Minibinder variants against release factor glutamine methyltransferase

The target was release factor glutamine methyltransferase from Rhodobacterales.

Target sequence: MIILAARRSGVERLTAAGVPDAAQDVAMLLAHVLGVSRADLALMSPQTLLSCAQVAGFEVAISARAARQPLSHITGQRLFWGRSFIVTPDVLDPRPETETLIAAALAHPFASVLDLGTGSGCILLSLLADRTAARGLGVDISAPALAVAARNQARLGVSALWAQGSWFDPVQGRFDLIVSNPPYIAVDEMAALSPEVQGWEPHLALTPGGDGLAPYRIISATAPKHLTATGRLVVEIGPSQGAAVAALFRAAGFKRVEILLDLDGRGRVVSGQLGEVV

Starting binder sequence: MDFSDEEDVTEEEQAEAIKNLAIKIRGFDDYSEEEQERILNFGSDEKFLKEAKYLKLKKIKGGSVFEDGGAYITFSNGIELRINLLFLLNKKQ

Predicted structure:
């Protein structure tokens, strides 16, 4: 089987399975199987013959994707904020819109950061890689998720600590910055998620139950005890949650509460600064 | 469960627990003397000590180490601290 035939067959199969952007996914899966970059694959002759092992590996990868397994689960990694992160079924796949949270966090200096619901560690590790003098702590209720975060820390060479616990339970002291991408999908919104998300990502990382706002109530109420006098709270939200989360921030005493938009113009991040600026 | 009456772990107790985990790393004896010293002293590293102060660390219950140098320490208040004991070997940059 040559590359051209493998690509044609893969695109046909993923299109029949309803995969959006089937051609892009086939290219990424074929590059993964060949152990090359997608750019290198684009420069290879379409007449290049695949080995028997490469054909078998490609067949396995295409079959998994046709079953709507996420691309990142098949490759074992996801590009996020210019870095490759290990992902498994134990963590939320890093989302492109979550880069809005990274940009918001990096807009101002910090020497210490707490990441609540750290998952794969992609937020905390991205921040600490860009602020190498800063100190950071990632917290998650899921011990398996923290195992992934620790693998990512080792892979990236970034210093961080990870603690298993519920929200602020393991935490003491005060931080310049608290960030979170908590589960925020309301129970009645779960059925509208893509097959990849519904079927393959951890339910705990997607929904807190109920109206989706419980984490924001906990975080906004408690964060002031763990922020320095001018510390910031920066959280990702669902696109319809901006007004409700901003109100929670204001009720907790945060100033300069802003709803920030992602690249598609949707409300994605709520930011607030604690109290008094000197 | 209220753990407010339990004594906090001391830095010395943390460092000793980490040394006991470090010697269990697969192939520890095959590292150079300089590498072994860096692995054993993970718990005394200034950056680690500053970061650990943000955690409510009580009595040590146990711990384990994995083949990749990943380790965890469990504490009496249910906290599990996760670290990578080989991290300092790659800290040249």
């Amino acid at each position: 089987m040559i590359i051209l035939a493998a690509r044609r067959s893969g695109v046909e199969r993923l299109t029949a399975a309803g995969v959006p952007d089937a051609a892009q996914d086939v290219a990424m899966l074929l590059a993964h199987v060949l152990g090359v970059s997608r750019a290198d694959l684009a420069l290879m002759s379409p007449q290049t013959l695949l080995s028997c092992a490469q054909v078998a590996g490609f067949e396995v990868a295409i079959s998994a994707r046709a079953a709507r397994q996420p691309l990142s689960h098949i490759t074992g990694q996801r590009l996020f904020w210019g870095r490759s992160f290990i992902v498994t079924p134990d963590v939320l796949d890093p989302r492109p819109e979550t880069e809005t949270l990274i940009a918001a966090a990096l807009a101002h200096p910090f020497a210490s950061v707490l990441d609540l619901g750290t998952g794969s560690g992609c937020i905390l590790l991205s921040l600490l890689a860009d602020r190498t003098a800063a100190r950071g702590l990632g917290v998650d209720i899921s011990a398996p998720a923290l195992a992934v975060a620790a693998r990512n820390q080792a892979r990236l060479g970034v210093s961080a600590l990870w603690a298993q616990g519920s929200w602020f339970d393991p935490v003491q002291g005060r931080f310049d910055l608290i960030v979170s991408n908590p589960p925020y999908i309301a129970v009645d919104e779960m059925a509208a998620l893509s097959p990849e998300v519904q079927g393959w990502e951890p339910h705990l990382a997607l929904t807190p139950g109920g109206d989706g706002l419980a984490p924001y109530r906990i975080i906004s109420a408690t964060a002031p005890k763990h922020l320095t006098a001018t510390g910031r709270l920066v959280v990702e939200i669902g696109p319809s949650q901006g007004a409700a989360v901003a109100a929670l921030f204001r009720a907790a005493g945060f100033k300069r509460v802003e709803i920030l938009l992602d690249l598609d113009g949707r409300g994605r991040v709520v930011s607030g600064q604690l109290g008094e600026v000197v | 469960m209220d753990f407010s009456d339990e004594e906090d772990v001391t830095e010395e107790e943390q460092a000793e627990a980490i040394k006991n985990l470090a010697i269990k790393i697969r192939g520890f004896d095959d590292y150079s003397e300089e590498e072994q010293e860096r692995i054993l002293n993970f718990g005394s590293d200034e950056k680690f000590l500053k970061e650990a102060k943000y955690l409510k660390l009580k009595k040590i219950k146990g711990g384990s180490v994995f083949e990749d140098g990943g380790a965890y320490i469990t504490f009496s208040n249910g906290i599990e601290l996760r670290i990578n004991l080989l991290f300092l070997l790659n800290k040249k940059q």

None of these binders was made or tested; all structures and binding effects are predictions.

Step 1. Glutamate 51 to leucine was evaluated for its effect on binding, and the prediction was strongly unfavorable. In the binder's third helix, Glu51 had rested against target Arg135 and Leu161. The variant could not be placed reliably on the target, so no new contacts were available to explain the decline.

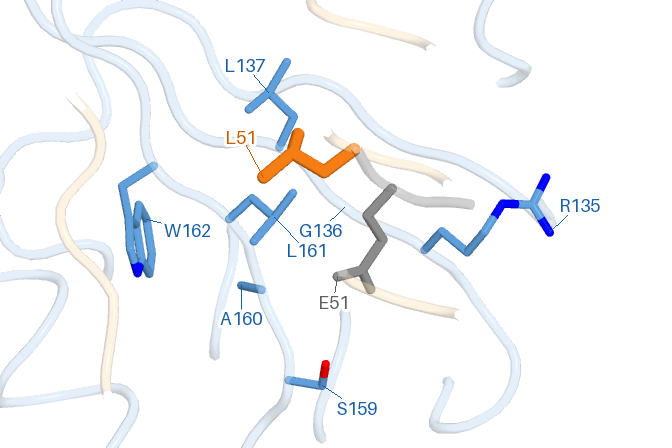
Glutamate 51 (gray) to leucine (orange), overlaid on the earlier pose, with target Arg135 and Leu161 among the residues in blue. These views use one predicted model apiece and draw its polar contacts as dashes; the description keeps to bonds found in a majority of the models.

Step 2. Relative to the working design, still the starting sequence, phenylalanine 48 to isoleucine greatly weakened the predicted association. Phe48, also in the third helix, had leaned on target Leu161, and no dependable binding mode remained after the mutation. The shorter, branched isoleucine may have been unable to cover that leucine as the ring had.

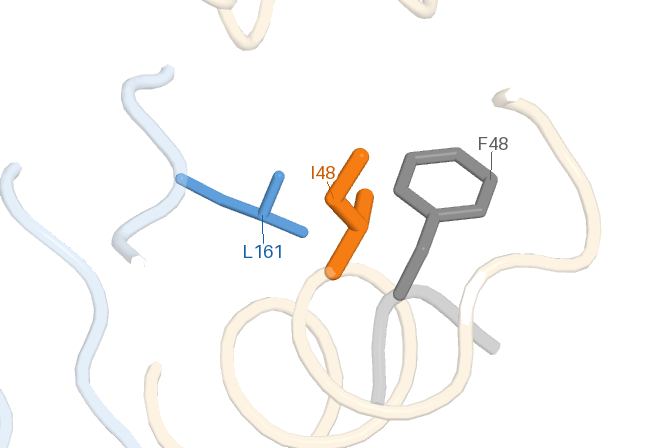
Phenylalanine 48 to isoleucine, overlaid on the earlier pose beside target Leu161.

Step 3. For arginine 82 to isoleucine, predicted affinity improved, and the mutation was kept. This third-strand position retained its backbone hydrogen bond with target Trp162 and its packing against Leu146 and Trp162, though it no longer reached Ala147. A compact hydrophobic side chain probably suited this nonpolar patch better than a charged one. Elsewhere, binder Phe66 met target Ala147, and binder Asp68 gained a salt bridge with target Arg151.

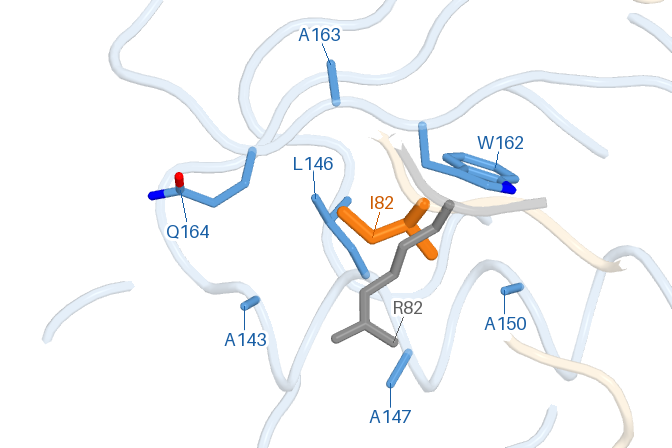
Arginine 82 to isoleucine, with target Leu146, Ala147 and Trp162.

Step 4. Tyrosine 54 to asparagine and isoleucine 82 to valine were evaluated together, and the binding prediction was strongly unfavorable. Tyr54, in the third helix, had lain against target Phe175 and paired its backbone with Gln172. The variant had no credible placement. Both mutations removed nonpolar surface, and their effects could not be separated.

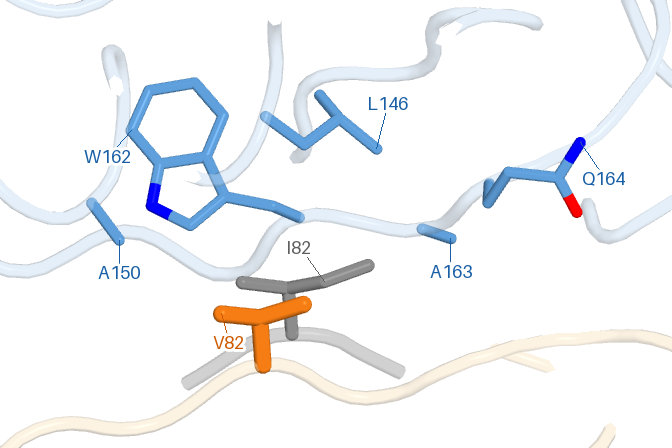
Isoleucine 82 to valine, overlaid on the earlier pose near target Leu146 and Trp162.

Step 5. Compared with the working design, leucine 55 to serine with glutamate 67 to threonine sharply weakened the modelled association. Both positions lay in binder loops: Leu55 had nestled among target Leu137, Ala163 and Pro170, and Glu67 had formed a salt bridge with target Arg151. Losing either interaction could explain why no reliable complex emerged.

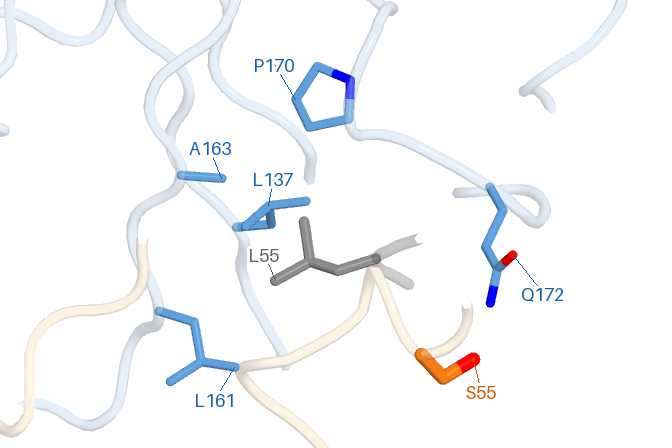
Leucine 55 to serine, overlaid on the earlier pose among target Leu137, Ala163 and Pro170.

Step 6. For tyrosine 54 to isoleucine, predicted affinity fell far below that of the working design. The binder's position became uncertain even though the replacement was hydrophobic. Together with step 4, this suggested that the surface at target Phe175 preferred an aromatic partner.

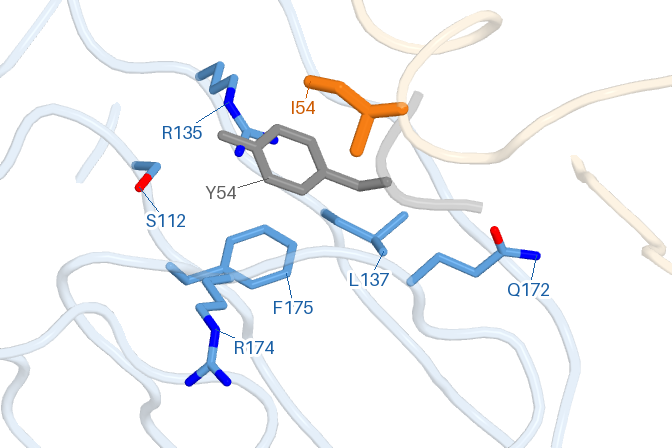
Tyrosine 54 to isoleucine, with target Arg135, Gln172 and Phe175.

Step 7. Lysine 50 to glutamate and leucine 55 to tryptophan were assessed as a pair, and the computed effect on binding was strongly unfavorable. Lys50, in the third helix, had only grazed target Arg135, whereas Leu55 had sat against the hydrophobic patch around target Leu137. No convincing complex was obtained. Tryptophan may have been too bulky, although the charge reversal could also have contributed.

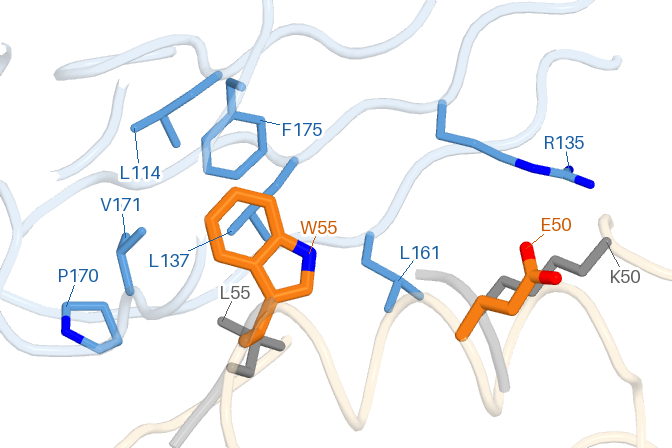
Leucine 55 to tryptophan and lysine 50 to glutamate, overlaid on the earlier pose near target Arg135, Leu137 and Pro170.

Step 8. Relative to the working design, glycine 70 to isoleucine strengthened the predicted association and was carried forward. Gly70, in the second strand, had made no lasting contact, whereas isoleucine reached target Ala150. The added nonpolar packing apparently outweighed the loss of packing by binder Phe66, Asp68 and Leu81 against target Ala147, Arg151 and Leu161, respectively.

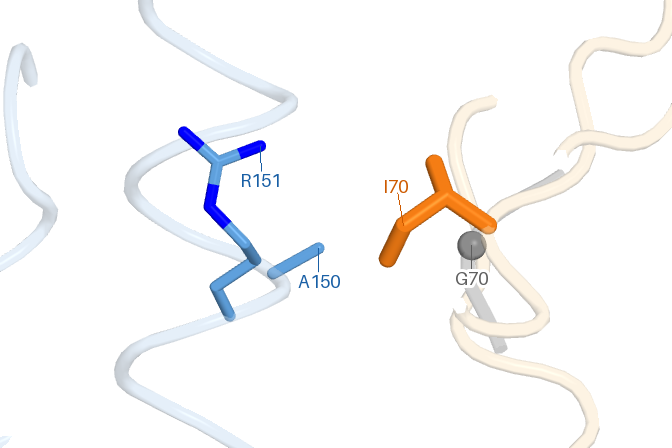
Glycine 70 to isoleucine, with target Ala150 and Arg151.

Step 9. For glutamate 51 to leucine with glutamate 80 to alanine, expected affinity improved, and both were kept. Leu51 held on to target Arg135 and Leu161 and added Gly136 and Ala160, while binder Leu55 and Leu81 also came against Leu161. Ala80, in the third strand, preserved the backbone hydrogen bond with target Gln164. The same leucine had fared badly in step 1, so its effect presumably depended on Ala80 or on the isoleucines adopted since.

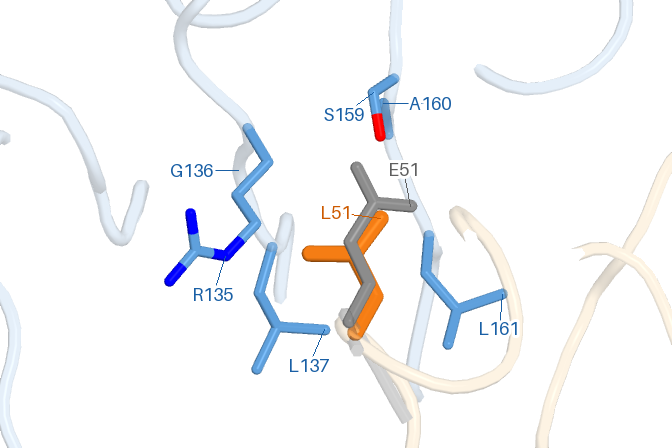
Glutamate 51 to leucine, with target Arg135, Gly136, Ala160 and Leu161.

Step 10. Leucine 51 to phenylalanine and phenylalanine 87 to aspartate were evaluated together, and the binding prediction was unfavorable. Phe51 traded target Gly136 for Ser159. In the binder's final loop, Phe87 had covered target Gln153, Ala154, Gly157 and Val158, while aspartate offered only hydrogen bonding to Gln153. That lost packing was a plausible cost, but neither mutation was tried alone.

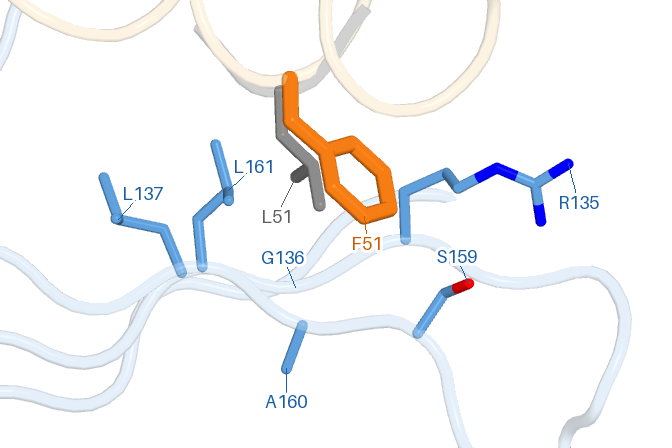
Leucine 51 to phenylalanine, with target Gly136, Ser159 and Leu161.

Step 11. Against the working design, isoleucine 70 to aspartate greatly weakened the computed association. Ile70 had by then settled against target Ala147, Ala150 and Arg151, and the variant found no trustworthy placement. Despite the nearby arginine, a carboxylate was probably costly to bury against the alanines.

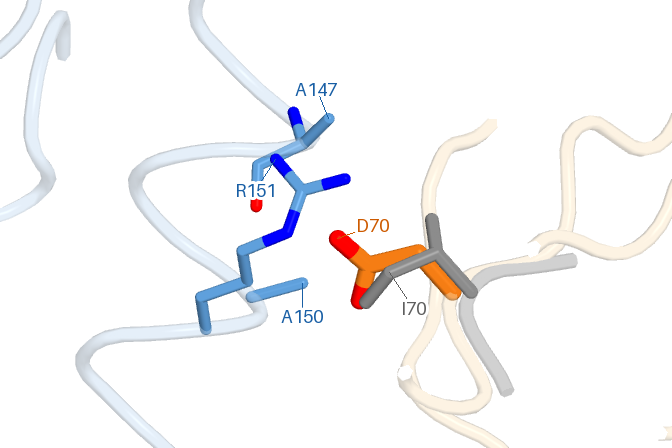
Isoleucine 70 to aspartate, overlaid on the earlier pose beside target Ala147, Ala150 and Arg151.

Step 12. For phenylalanine 66 to aspartate with phenylalanine 87 to glutamine, predicted affinity rose, and both entered the working design. Gln87 lay against target Gln153 and hydrogen-bonded to the backbone of Gln153, Ala154 and Leu156, at the end of a helix. In the first strand, Phe66 had lacked a stable contact and Asp66 merely brushed target Arg151. Binder Ile70 lost touch with target Ala150. The new hydrogen bonds could explain the gain, though the two mutations were not separated.

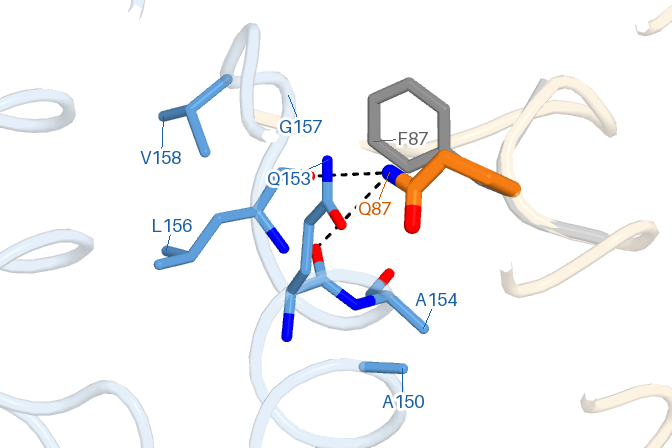
Phenylalanine 87 to glutamine, with target Gln153, Ala154 and Leu156.

Step 13. Isoleucine 79 to threonine and alanine 80 to isoleucine were assessed together, and the binding prediction was about neutral. In the third strand, Thr79 still touched target Pro170, and Ile80 added packing to its backbone bond with target Gln164. Binder Ile82 also reached Gln164, and binder Asn84 bonded to the backbone of target Ala150. The extra contacts brought no clear benefit, and neither mutation was kept.

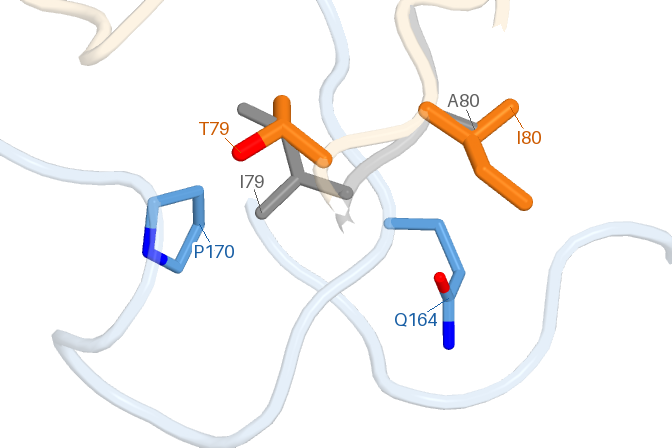
Alanine 80 to isoleucine and isoleucine 79 to threonine, with target Gln164 and Pro170.

Step 14. Relative to the working design, lysine 53 to isoleucine with leucine 55 to glutamate severely weakened the predicted association. Lys53, in the third helix, had bonded to target Gln172 through its backbone, while Leu55 had contacted target Leu137, Leu161, Ala163 and Pro170. The variant's binding mode was unresolved. A charge in that nonpolar patch was a likely cause, though Ile53 may have shared the blame.

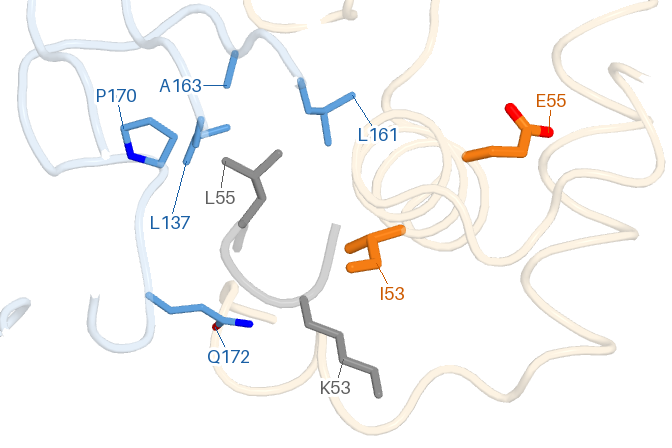
Leucine 55 to glutamate and lysine 53 to isoleucine, overlaid on the earlier pose near target Leu137, Leu161 and Gln172.

Step 15. For isoleucine 79 to valine, expected affinity showed little departure from the working design, which was retained. Valine met target Pro170 as isoleucine and threonine had, suggesting that a small branched side chain was enough.

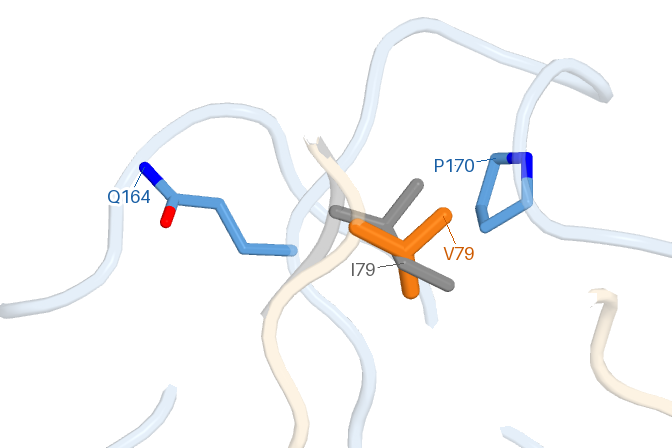
Isoleucine 79 to valine, with target Gln164 and Pro170.

Step 16. Leucine 55 to threonine and lysine 91 to isoleucine were evaluated jointly, and the modelled effect on binding was unfavorable. Thr55 kept target Leu137 and its backbone bond to Gln172 but lost Leu161, Ala163 and Pro170. In the final loop, Ile91 gave up the lysine's contact with target Ala154. Other contacts shifted both ways, and reduced packing at either mutated site could account for the decline.

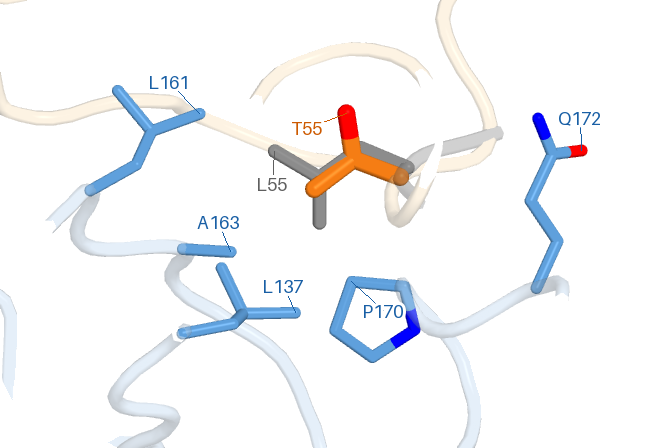
Leucine 55 to threonine, with target Leu137, Leu161, Ala163 and Pro170.

Step 17. Compared with the working design, lysine 56 to glutamine weakened the predicted association. Lys56, in a binder loop, had paired its backbone with target Pro170 and stretched along Pro170, Val171 and Gln172; glutamine touched only Gln172. Binder Lys53 and Tyr54 also lost their backbone bonds to Gln172, while Tyr54 picked up target Ser112 and Arg135. The long lysine may have helped hold this segment in register.

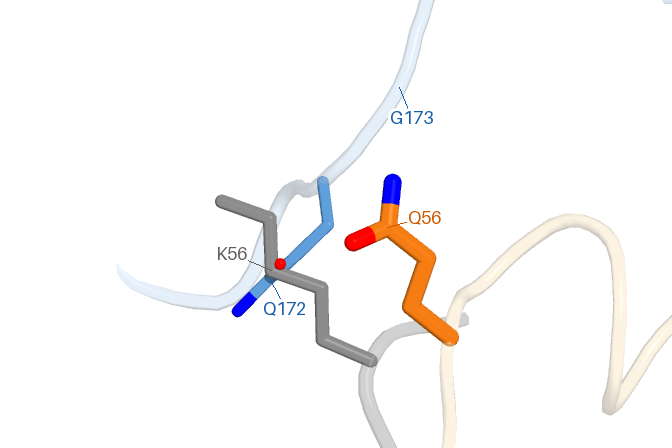
Lysine 56 to glutamine near target Gln172 and Gly173, with the old binder overlaid on the new pose.

The best design overall came from step 12 and was predicted to bind far better than the start. It carried Leu51, Asp66, Ile70, Ala80, Ile82 and Gln87.

Final binder sequence: MDFSDEEDVTEEEQAEAIKNLAIKIRGFDDYSEEEQERILNFGSDEKFLKLAKYLKLKKIKGGSVDEDGIAYITFSNGIALIINLLQLLNKKQ

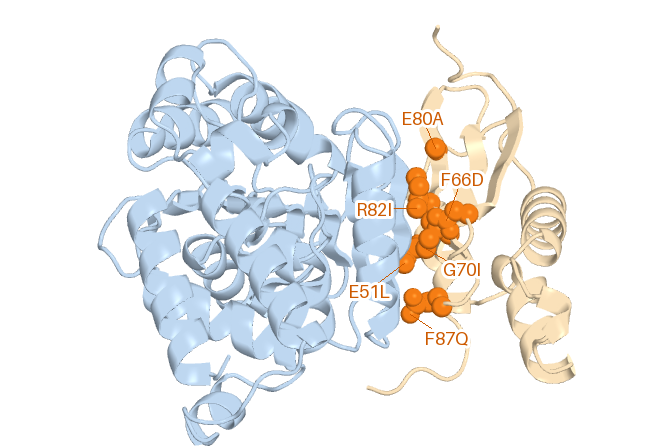
The final complex, with the target pale blue, the binder pale orange and side chains that differ from the start as orange spheres.

The predictions favored a binder that paired its backbone with the target in two places: positions 80 and 82 with target Gln164 and Trp162, and positions 53 to 56 with the target loop at Pro170 and Gln172. Around these, they favored fitted nonpolar side chains, with leucine at 55, aromatic rings at 48 and 54, and isoleucine at 70 and 82, along with lysine at 56. Leu51 was favored only in a design that also held Ile70, Ala80 and Ile82. At the edge, Gln87, introduced with Asp66, supplied an amide for the target's backbone, while position 79 accepted smaller branched residues. The predictions argued against aspartate at 70, against removing the rings at 48 or 54 and, on the evidence of paired mutations, against small polar, charged or very bulky residues at 55.